# A nanobody against a DUF5333 domain protein

## The starting design

The starting design was a nanobody of 114 residues, modelled against the mostly helical face of a DUF5333 domain-containing protein from Tateyamaria. All structures and effects on binding described here were computed, and none was tested by experiment.

Target sequence: MRAMTMTMALILSLSAGAISAKPHLRDVPEVDGTLLAVGIADEIRKNCPAISARMVKALGVVRAVGARARALGYSDAEIDAYRKSDTEKARLRAQRDAYLAEAGATPGASDGYCRLGREEIEKGGQVGALLRMN

Starting nanobody: DVQLQESGGGLVQAGGSLRLSCAASGSLSFRGLAGWWRQAPGKEREFVARILNRLITSLADSVKGRFTISIDSAENTLALQMNRLKPEDTAVYYCFAIETGKYWGQGTQVTVSS

Predicted starting complex, target first:
């Protein structure tokens, strides 16, 4: 009788762990990828004098990301921890920098940033929607 | 141990369609930057498409409106849908991914006959 009781407890512990986990916010593209788009737009406007950020729209996008995370069931504490995490900031900067380098935008050369910025604006995607030509 | 394997290349008539797939082995899940380059005979490799963080996409001007890049998370594959193919799309197509390192596929031949 004691051996059956231990077996039943082991079965219950296995089933409890698999069902309820939601992904970390870093694994939610509509949150993580949107913040990355903001970061890419910010680097473009910093490095291309001919391009400005749409600041009101950018602020609205950042606020909408928070609202989206709450709608997906993340607590304010989870959102705040993700937003303030130095580890997540460094990861997003690395992804931003890989994108810029792959697109031919390298530090110290505004021509690559300006070309990418014009392409993003023409495309009208998440990055381009935050930018305008001066 | 991480490898990228392209499939879906072949011969197609102008105006036709092909779907390229790039399957990842190991722990790669296309969470970072991934995309496609191509190389026609006697030419330099040229950019075709990229997708960042499963969300931010870019396409070369020469394929815009005809090609679509996507990630199928269930199959863990990067895809390139190629519509309204032209003879100038003839090339070897290479997938790439940048996550913990840079990875390239071996390439798949696409040939578009007029």

Numbering runs sequentially along each chain and follows no antibody scheme. The binder's CDR2 loop supplied much of the interface. Its Leu52 lay against target Leu36, Gln95 and Tyr99, while its Arg50, Ile56 and Ser58 also met that tyrosine. In CDR1, binder Leu33 rested on target Ala98, Tyr99 and Glu102, and binder Arg31 formed a salt bridge with target Asp27. The binder's framework residue Trp37 and CDR3 residue Phe96 both reached target Glu102.

Each mutant was made from the best design so far, called the reference, and compared with it.

## CDR1 and CDR2 against the target helices

According to the prediction, R31M+G32E+L52R made the binder much worse at holding the target. No reliable pose emerged, so only the old contacts could guide an explanation. Methionine could not keep the salt bridge to target Asp27, glutamate added bulk and charge near target Gln95, and arginine brought a charge to the largely nonpolar site beside target Leu36 and Tyr99. Any of these could have been responsible.

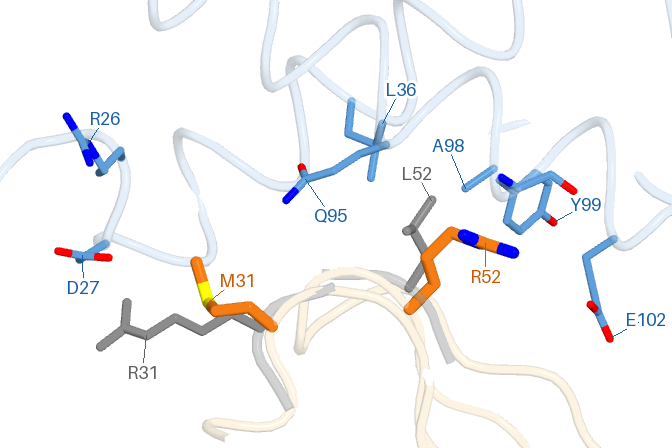
L52R and R31M with target Asp27, Leu36, Gln95 and Tyr99, showing old side chains in gray, new ones in orange and target residues in blue. Each close-up shows one of several predicted models, with close polar atoms joined by dashes; a bond that most other predictions lack is treated as absent in the text.

With L52I in place, the binder was predicted to bind far more loosely, and it could not be placed with confidence. Isoleucine is as large and as hydrophobic as leucine, but branches one carbon closer to the backbone. The site formed by target Leu36, Gln95 and Tyr99 therefore seemed to select for shape as well as hydrophobicity.

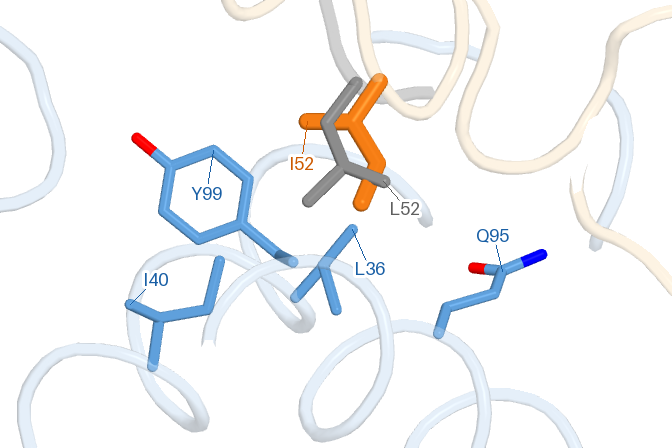
L52I with target Leu36, Ile40, Gln95 and Tyr99.

Swapped into the reference, L55F boosted predicted binding. The binder's leucine had touched target Gly33 and Gln126, and the phenylalanine kept both while extending to target Pro29 and Glu30. Glycine leaves an open patch on a helix, and a flat ring probably covered that patch and the nearby proline more fully. Although binder Asn53 lost its packing against target Gly33, this mutant became the reference.

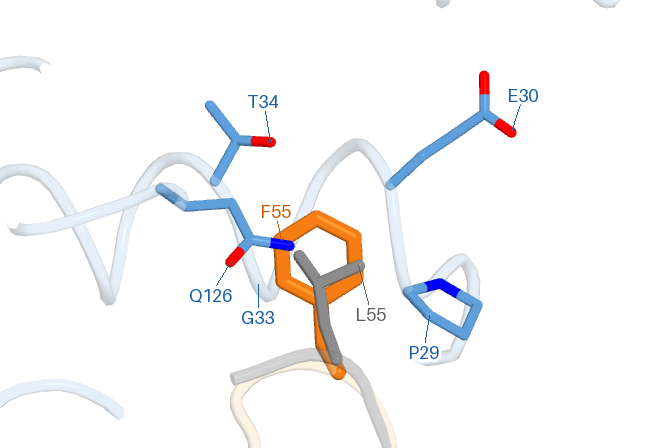
L55F with target Pro29, Glu30, Gly33 and Gln126.

For R31K+T57I+S58T, the computed verdict was better binding. Binder Lys31 preserved the salt bridge to target Asp27 and a backbone hydrogen bond to target Gln95. Binder Ile57 kept the backbone hydrogen bond to target Lys123, and the hydroxyl-bearing Thr58 still bonded to target Tyr99 and Lys123. These unchanged contacts did not explain the gain, and no single change could be credited. All three were carried into the new reference.

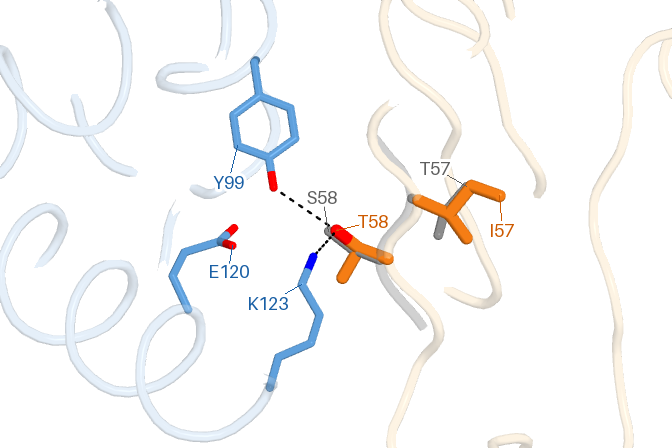
S58T and T57I with target Tyr99, Glu120 and Lys123.

## Around target Tyr99

The predicted effect of L33Y+I56L+K102P was a large decrease in binding, with no dependable pose. In the reference, binder Leu33 and Ile56 both leaned on target Tyr99, and binder Lys102 formed a salt bridge with target Glu102. The mutant enlarged the first, reshaped the second and replaced the lysine with an uncharged, backbone-restricting proline. Their separate costs could not be told apart.

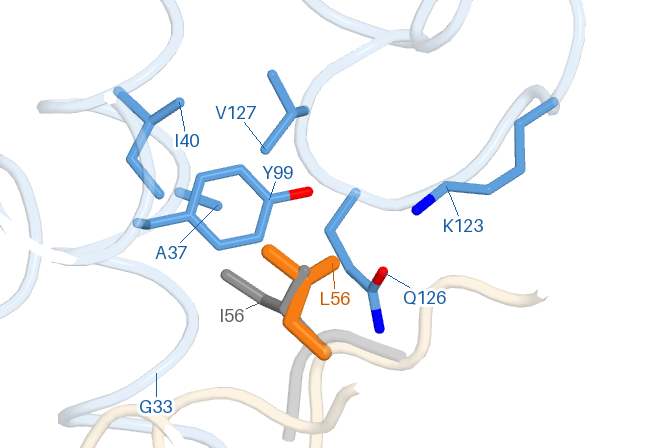
I56L laid onto the earlier design's pose, with target Ala37, Ile40, Tyr99 and Val127.

The prediction for L52F was a much poorer hold on the target, again without a trustworthy pose. The ring may have been too large or rigid for the space among target Leu36, Gln95 and Tyr99. Together with L52I, this suggested a close fit to leucine itself.

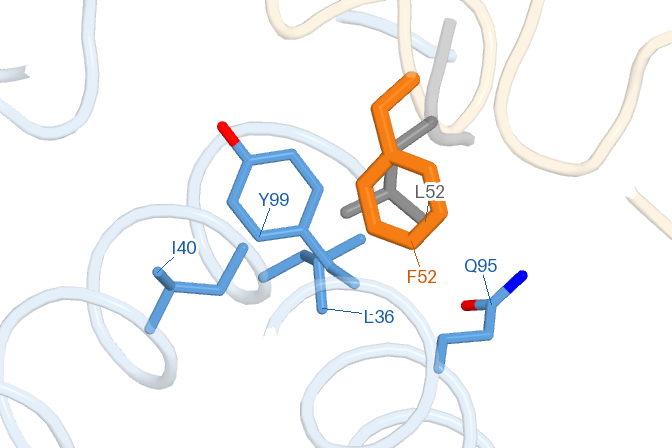
L52F with target Leu36, Ile40, Gln95 and Tyr99.

## The helix bearing target Pro29 and Gly33

Carrying L33V+F55L, the binder was expected to bind far more loosely. Its Val33 still met target Ala98, Tyr99 and Glu102. Its Leu55, however, touched only target Pro29, whereas the ring had also covered target Glu30, Gly33, Thr34 and Gln126, with a backbone hydrogen bond to the last. Binder Asn53 lost its bond to target Gln95, while binder Arg54 gained contact with target Pro29. Removing the ring plausibly hurt, though the shorter valine may have contributed.

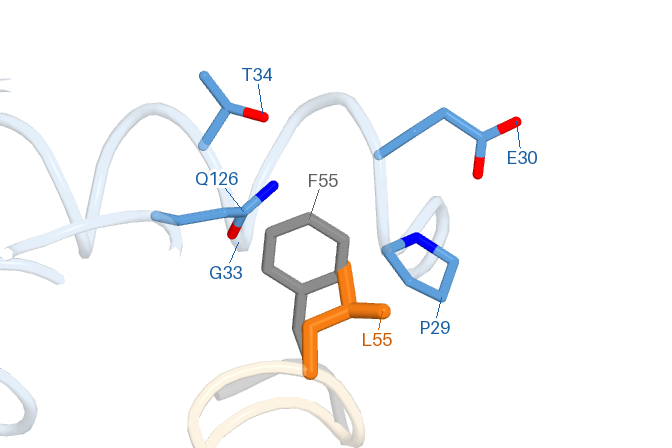
F55L with target Pro29, Glu30, Gly33, Thr34 and Gln126.

Introduced alone, N53G left predicted binding about the same, and the reference was retained. The binder's asparagine had hydrogen-bonded to target Asp32, Gln95 and the backbone of Gly33, and had rested against target Leu36. Glycine merely grazed target Pro29 and Leu36. Interface hydrogen bonds replace bonds to water, so their net value can be small, which may have been the case here.

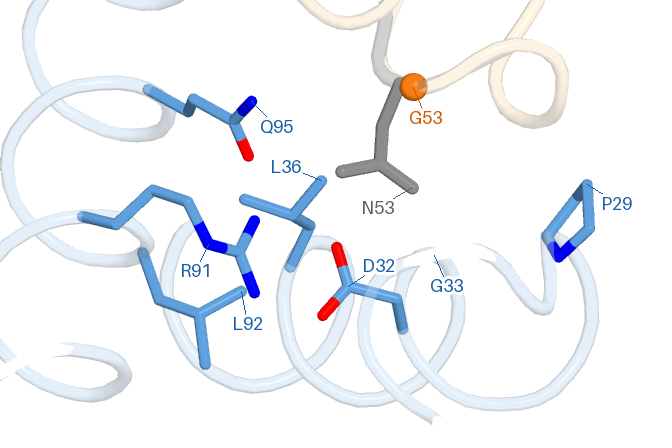
N53G with target Pro29, Asp32, Gly33, Leu36 and Gln95.

F55L+I56L was judged much worse in the prediction. Binder Leu55 reached target Pro29 and Gly33 but gave up the contacts with target Glu30, Thr34 and Gln126. Binder Leu56 stayed on target Ala37 and exchanged target Tyr99 for Gln126. The loop thus appeared to lose both the ring's broad coverage and part of its grip on the tyrosine.

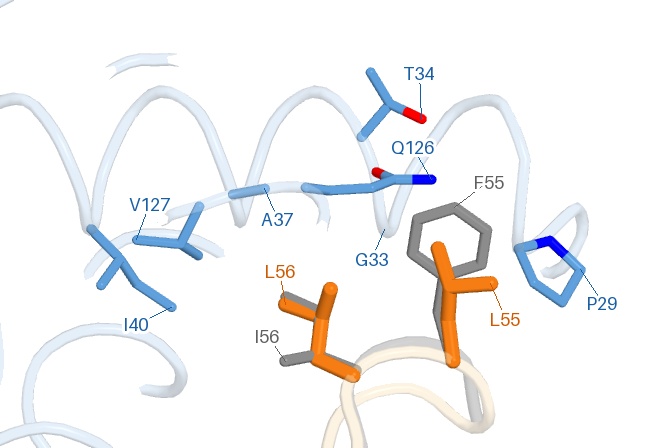
F55L and I56L with target Pro29, Gly33, Ala37 and Gln126.

## CDR2 together with its neighboring loops

For L52T+I98L, the computed change in binding was a decrease. Binder Thr52, smaller and more polar than leucine, retained target Tyr99 but no longer met Leu36 or Gln95. Binder residue 98 only brushed target Ala98 and Glu102, before and after. Elsewhere, binder Trp37 and Thr58 lost hydrogen bonds to target Glu102 and Lys123 respectively, and binder Arg50 left target Tyr99, although Arg54 gained target Pro29. An underfilled site at position 52 was the likelier cause, but was not isolated.

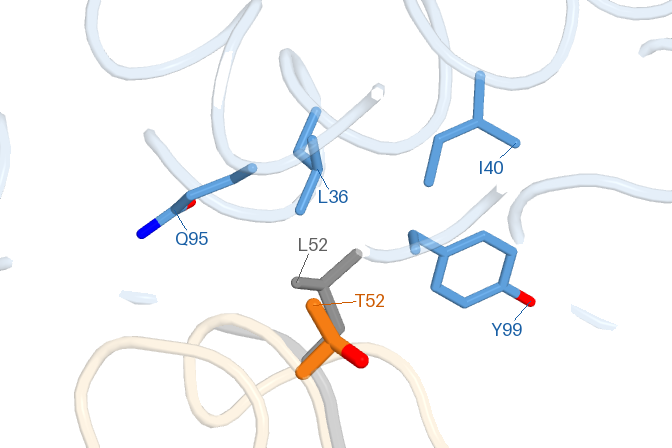
L52T with target Leu36, Ile40, Gln95 and Tyr99.

According to the model, F55R+F96D+K102L left the binder far less able to hold the target, and its placement was uncertain. The mutant removed the ring over target Gly33 and the salt bridge to target Glu102. It also put an aspartate where binder Phe96 had met that glutamate, so repulsion between like charges may have added to the loss.

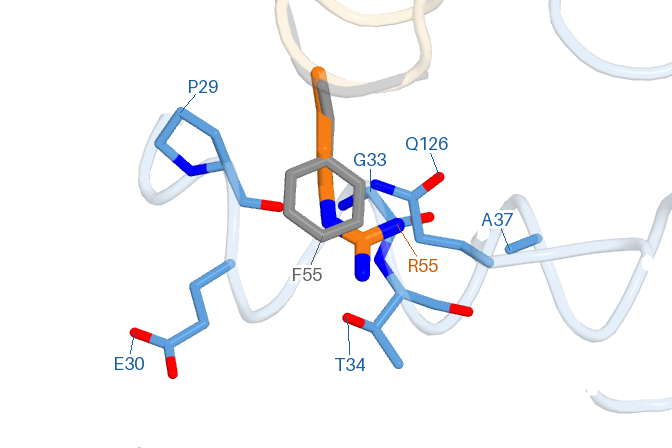
F55R laid onto the earlier design's pose, with target Pro29, Glu30, Gly33 and Gln126.

Once given G32L+F55L+I57L, the binder was predicted to bind much more weakly, and no convincing complex was found. Binder Gly32 had lain just within reach of target Gln95, where a leucine might crowd the interface or strain the loop. Position 55 again lost its ring. Binder residue 57 had bonded to target Lys123 through its backbone, which leucine could in principle also do.

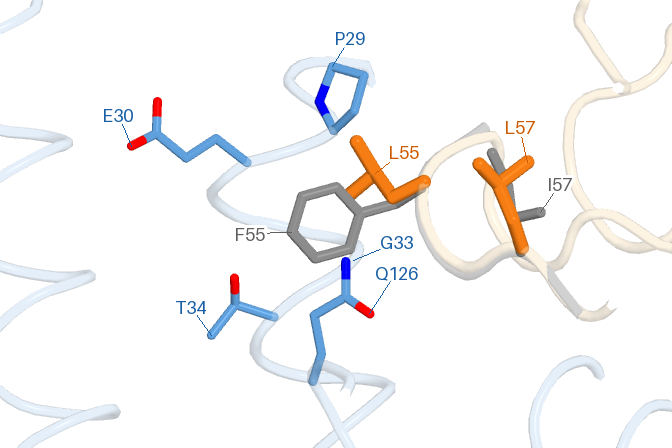
F55L and I57L laid onto the earlier design's pose, with target Pro29, Gly33, Thr34 and Gln126.

Placed in the reference, N53G+I98V strengthened predicted binding. Binder Gly53 again gave up the asparagine's hydrogen bonds, while binder Val98 settled against target Ala98, which isoleucine had only skimmed. Binder Arg54 and Ile56 picked up target Pro29 and Val127 respectively, and binder Lys31 lost its backbone bond to target Gln95. Since N53G alone had been neutral, the gain seemed to need the valine, by itself or in partnership with the glycine. The smaller residues perhaps allowed closer seating, and both passed into the new reference.

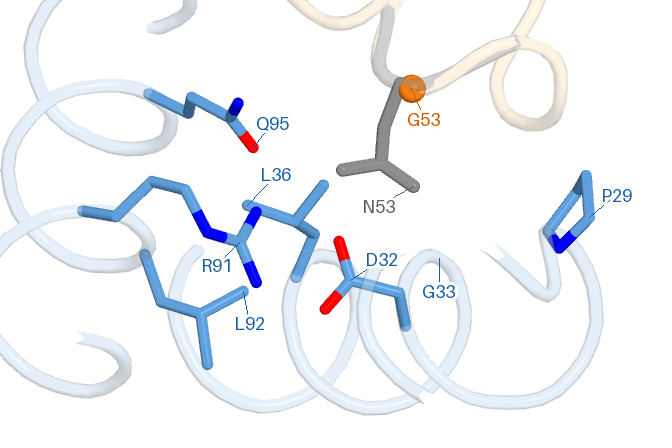
N53G with target Pro29, Asp32, Gly33, Leu36 and Gln95.

## Around target Glu102

The computed call on F96L was much worse binding. The binder's phenylalanine had lain against target Glu102, which leucine hardly reached. Binder Trp37 lost its hydrogen bond to that glutamate, binder Arg50 left target Ala103, and binder Phe55 lost its backbone bond to target Gln126. Bonds gained from binder Lys31 to target Gln95 and from binder Arg50 to target Tyr99 evidently did not compensate. The ring may have braced neighboring residues as well as touching the target.

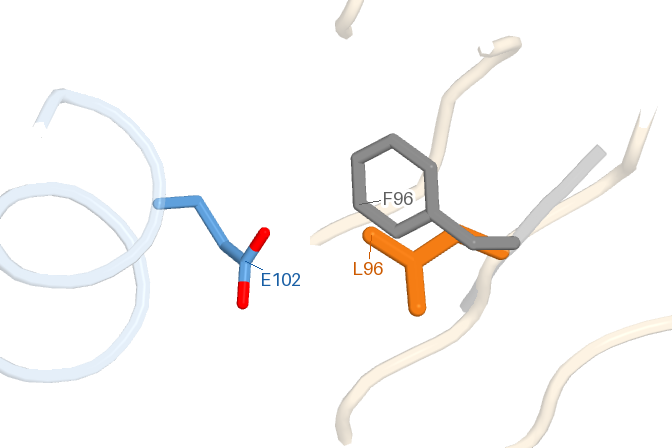
F96L with target Glu102.

L33I produced a steep fall in predicted binding and left the pose unresolved. Binder Leu33 had fitted against target Ala98, Tyr99 and Glu102. Branching next to the backbone may have spoiled that fit or altered the CDR1 loop, an inference consistent with the earlier loss in the mutant containing L33V.

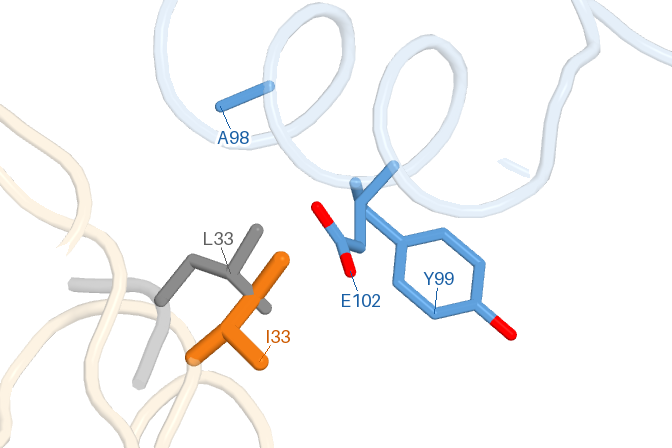
L33I with target Ala98, Tyr99 and Glu102.

## The CDR2 surface

In the prediction, F55Y+E99Q made the binder about as good at holding the target as before, so the reference stood. Binder Tyr55 reproduced the contacts with target Pro29, Glu30, Gly33 and Gln126, including the backbone bond. Binder residue 99 had no lasting contact in either form, and binder Arg54 gained a hydrogen bond to the backbone of target Asp27. The site apparently accepted either ring, with no evident reward for the hydroxyl.

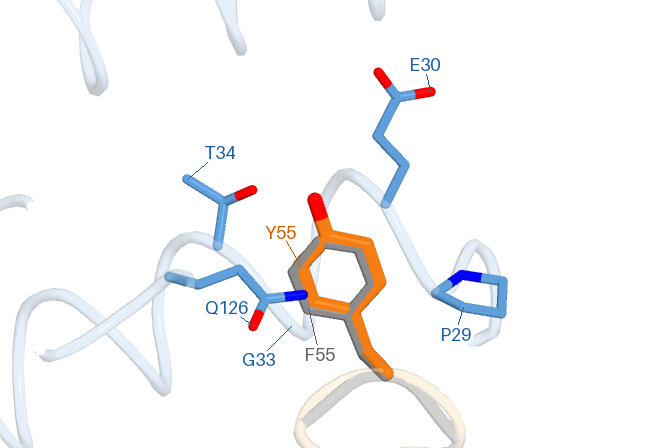
F55Y with target Pro29, Glu30, Gly33 and Gln126.

With R50Y+F55Y, the binder was expected to bind far more loosely, and no credible pose was obtained. Because Tyr55 had been tolerated in the previous mutant, suspicion fell on R50Y. The binder's long, flexible arginine had lain along target Tyr99 and Ala103, a path that a rigid ring might not follow.

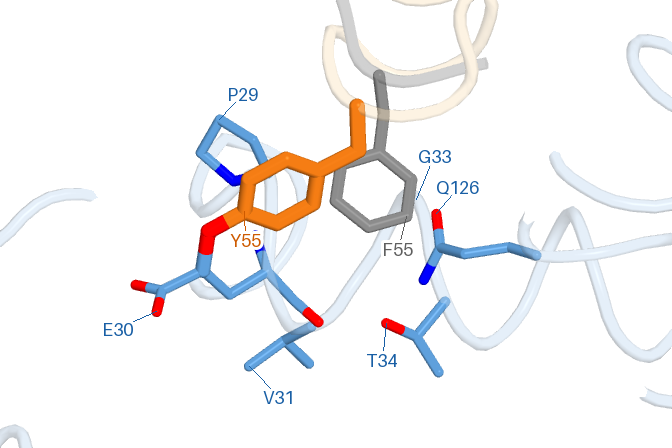
F55Y with target Pro29, Glu30, Gly33, Thr34 and Gln126.

Swapped into the reference, L52D+G53R+V98W severely impaired predicted binding, leaving the binder without a well-defined position. Aspartate put a charge where leucine had met target Leu36 and Tyr99. Arginine and tryptophan added considerable bulk near target Leu36 and Ala98 respectively, where the reference had small residues. Burial of charge and crowding were both plausible causes.

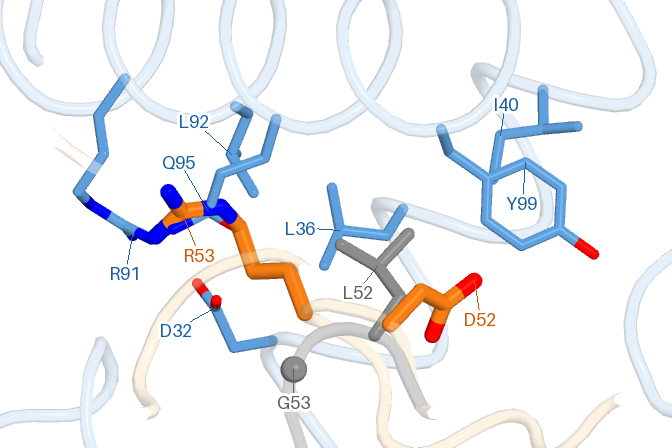
G53R and L52D laid onto the earlier design's pose, with target Asp32, Leu36, Gln95 and Tyr99.

## The whole interface

The best design overall was the reference established by N53G+I98V, which differed from the start by R31K+N53G+L55F+T57I+S58T+I98V. It was predicted to bind far better than the starting nanobody, and its interface was modelled with confidence.

Final nanobody: DVQLQESGGGLVQAGGSLRLSCAASGSLSFKGLAGWWRQAPGKEREFVARILGRFIITLADSVKGRFTISIDSAENTLALQMNRLKPEDTAVYYCFAVETGKYWGQGTQVTVSS

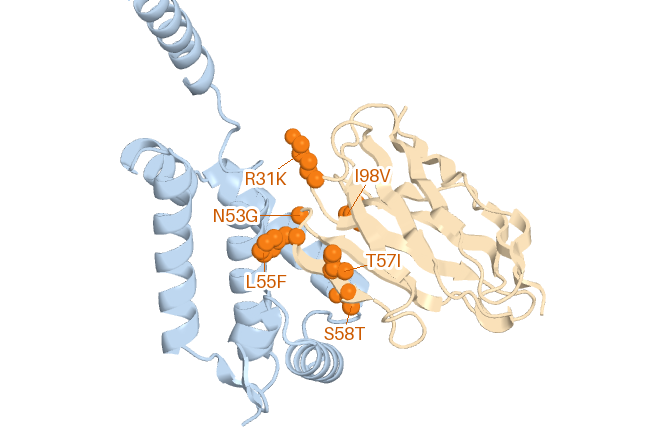
The final complex, with the target in pale blue, the binder in pale orange and the side chains that differ from the start as orange spheres.

The predictions favored closely fitted packing around target Tyr99. On the binder, that meant leucine at 33 and 52, where even isoleucine was costly. Less directly, it meant keeping Arg50 and Ile56. They also favored an aromatic ring at binder position 55, covering target Pro29 to Gly33, and phenylalanine at 96, beside binder Trp37 and against target Glu102.

The favored design paired binder Lys31 with target Asp27 and binder Lys102 with target Glu102, and kept a hydroxyl at binder position 58 for target Tyr99 and Lys123, though none of these was tested alone. Small residues at binder positions 53 and 98 did well together. The predictions argued against reshaping the two leucines or trading either ring for leucine, and, on the weaker evidence of combined changes, against charge at binder position 52 or 96 and added bulk at 32, 53 or 98.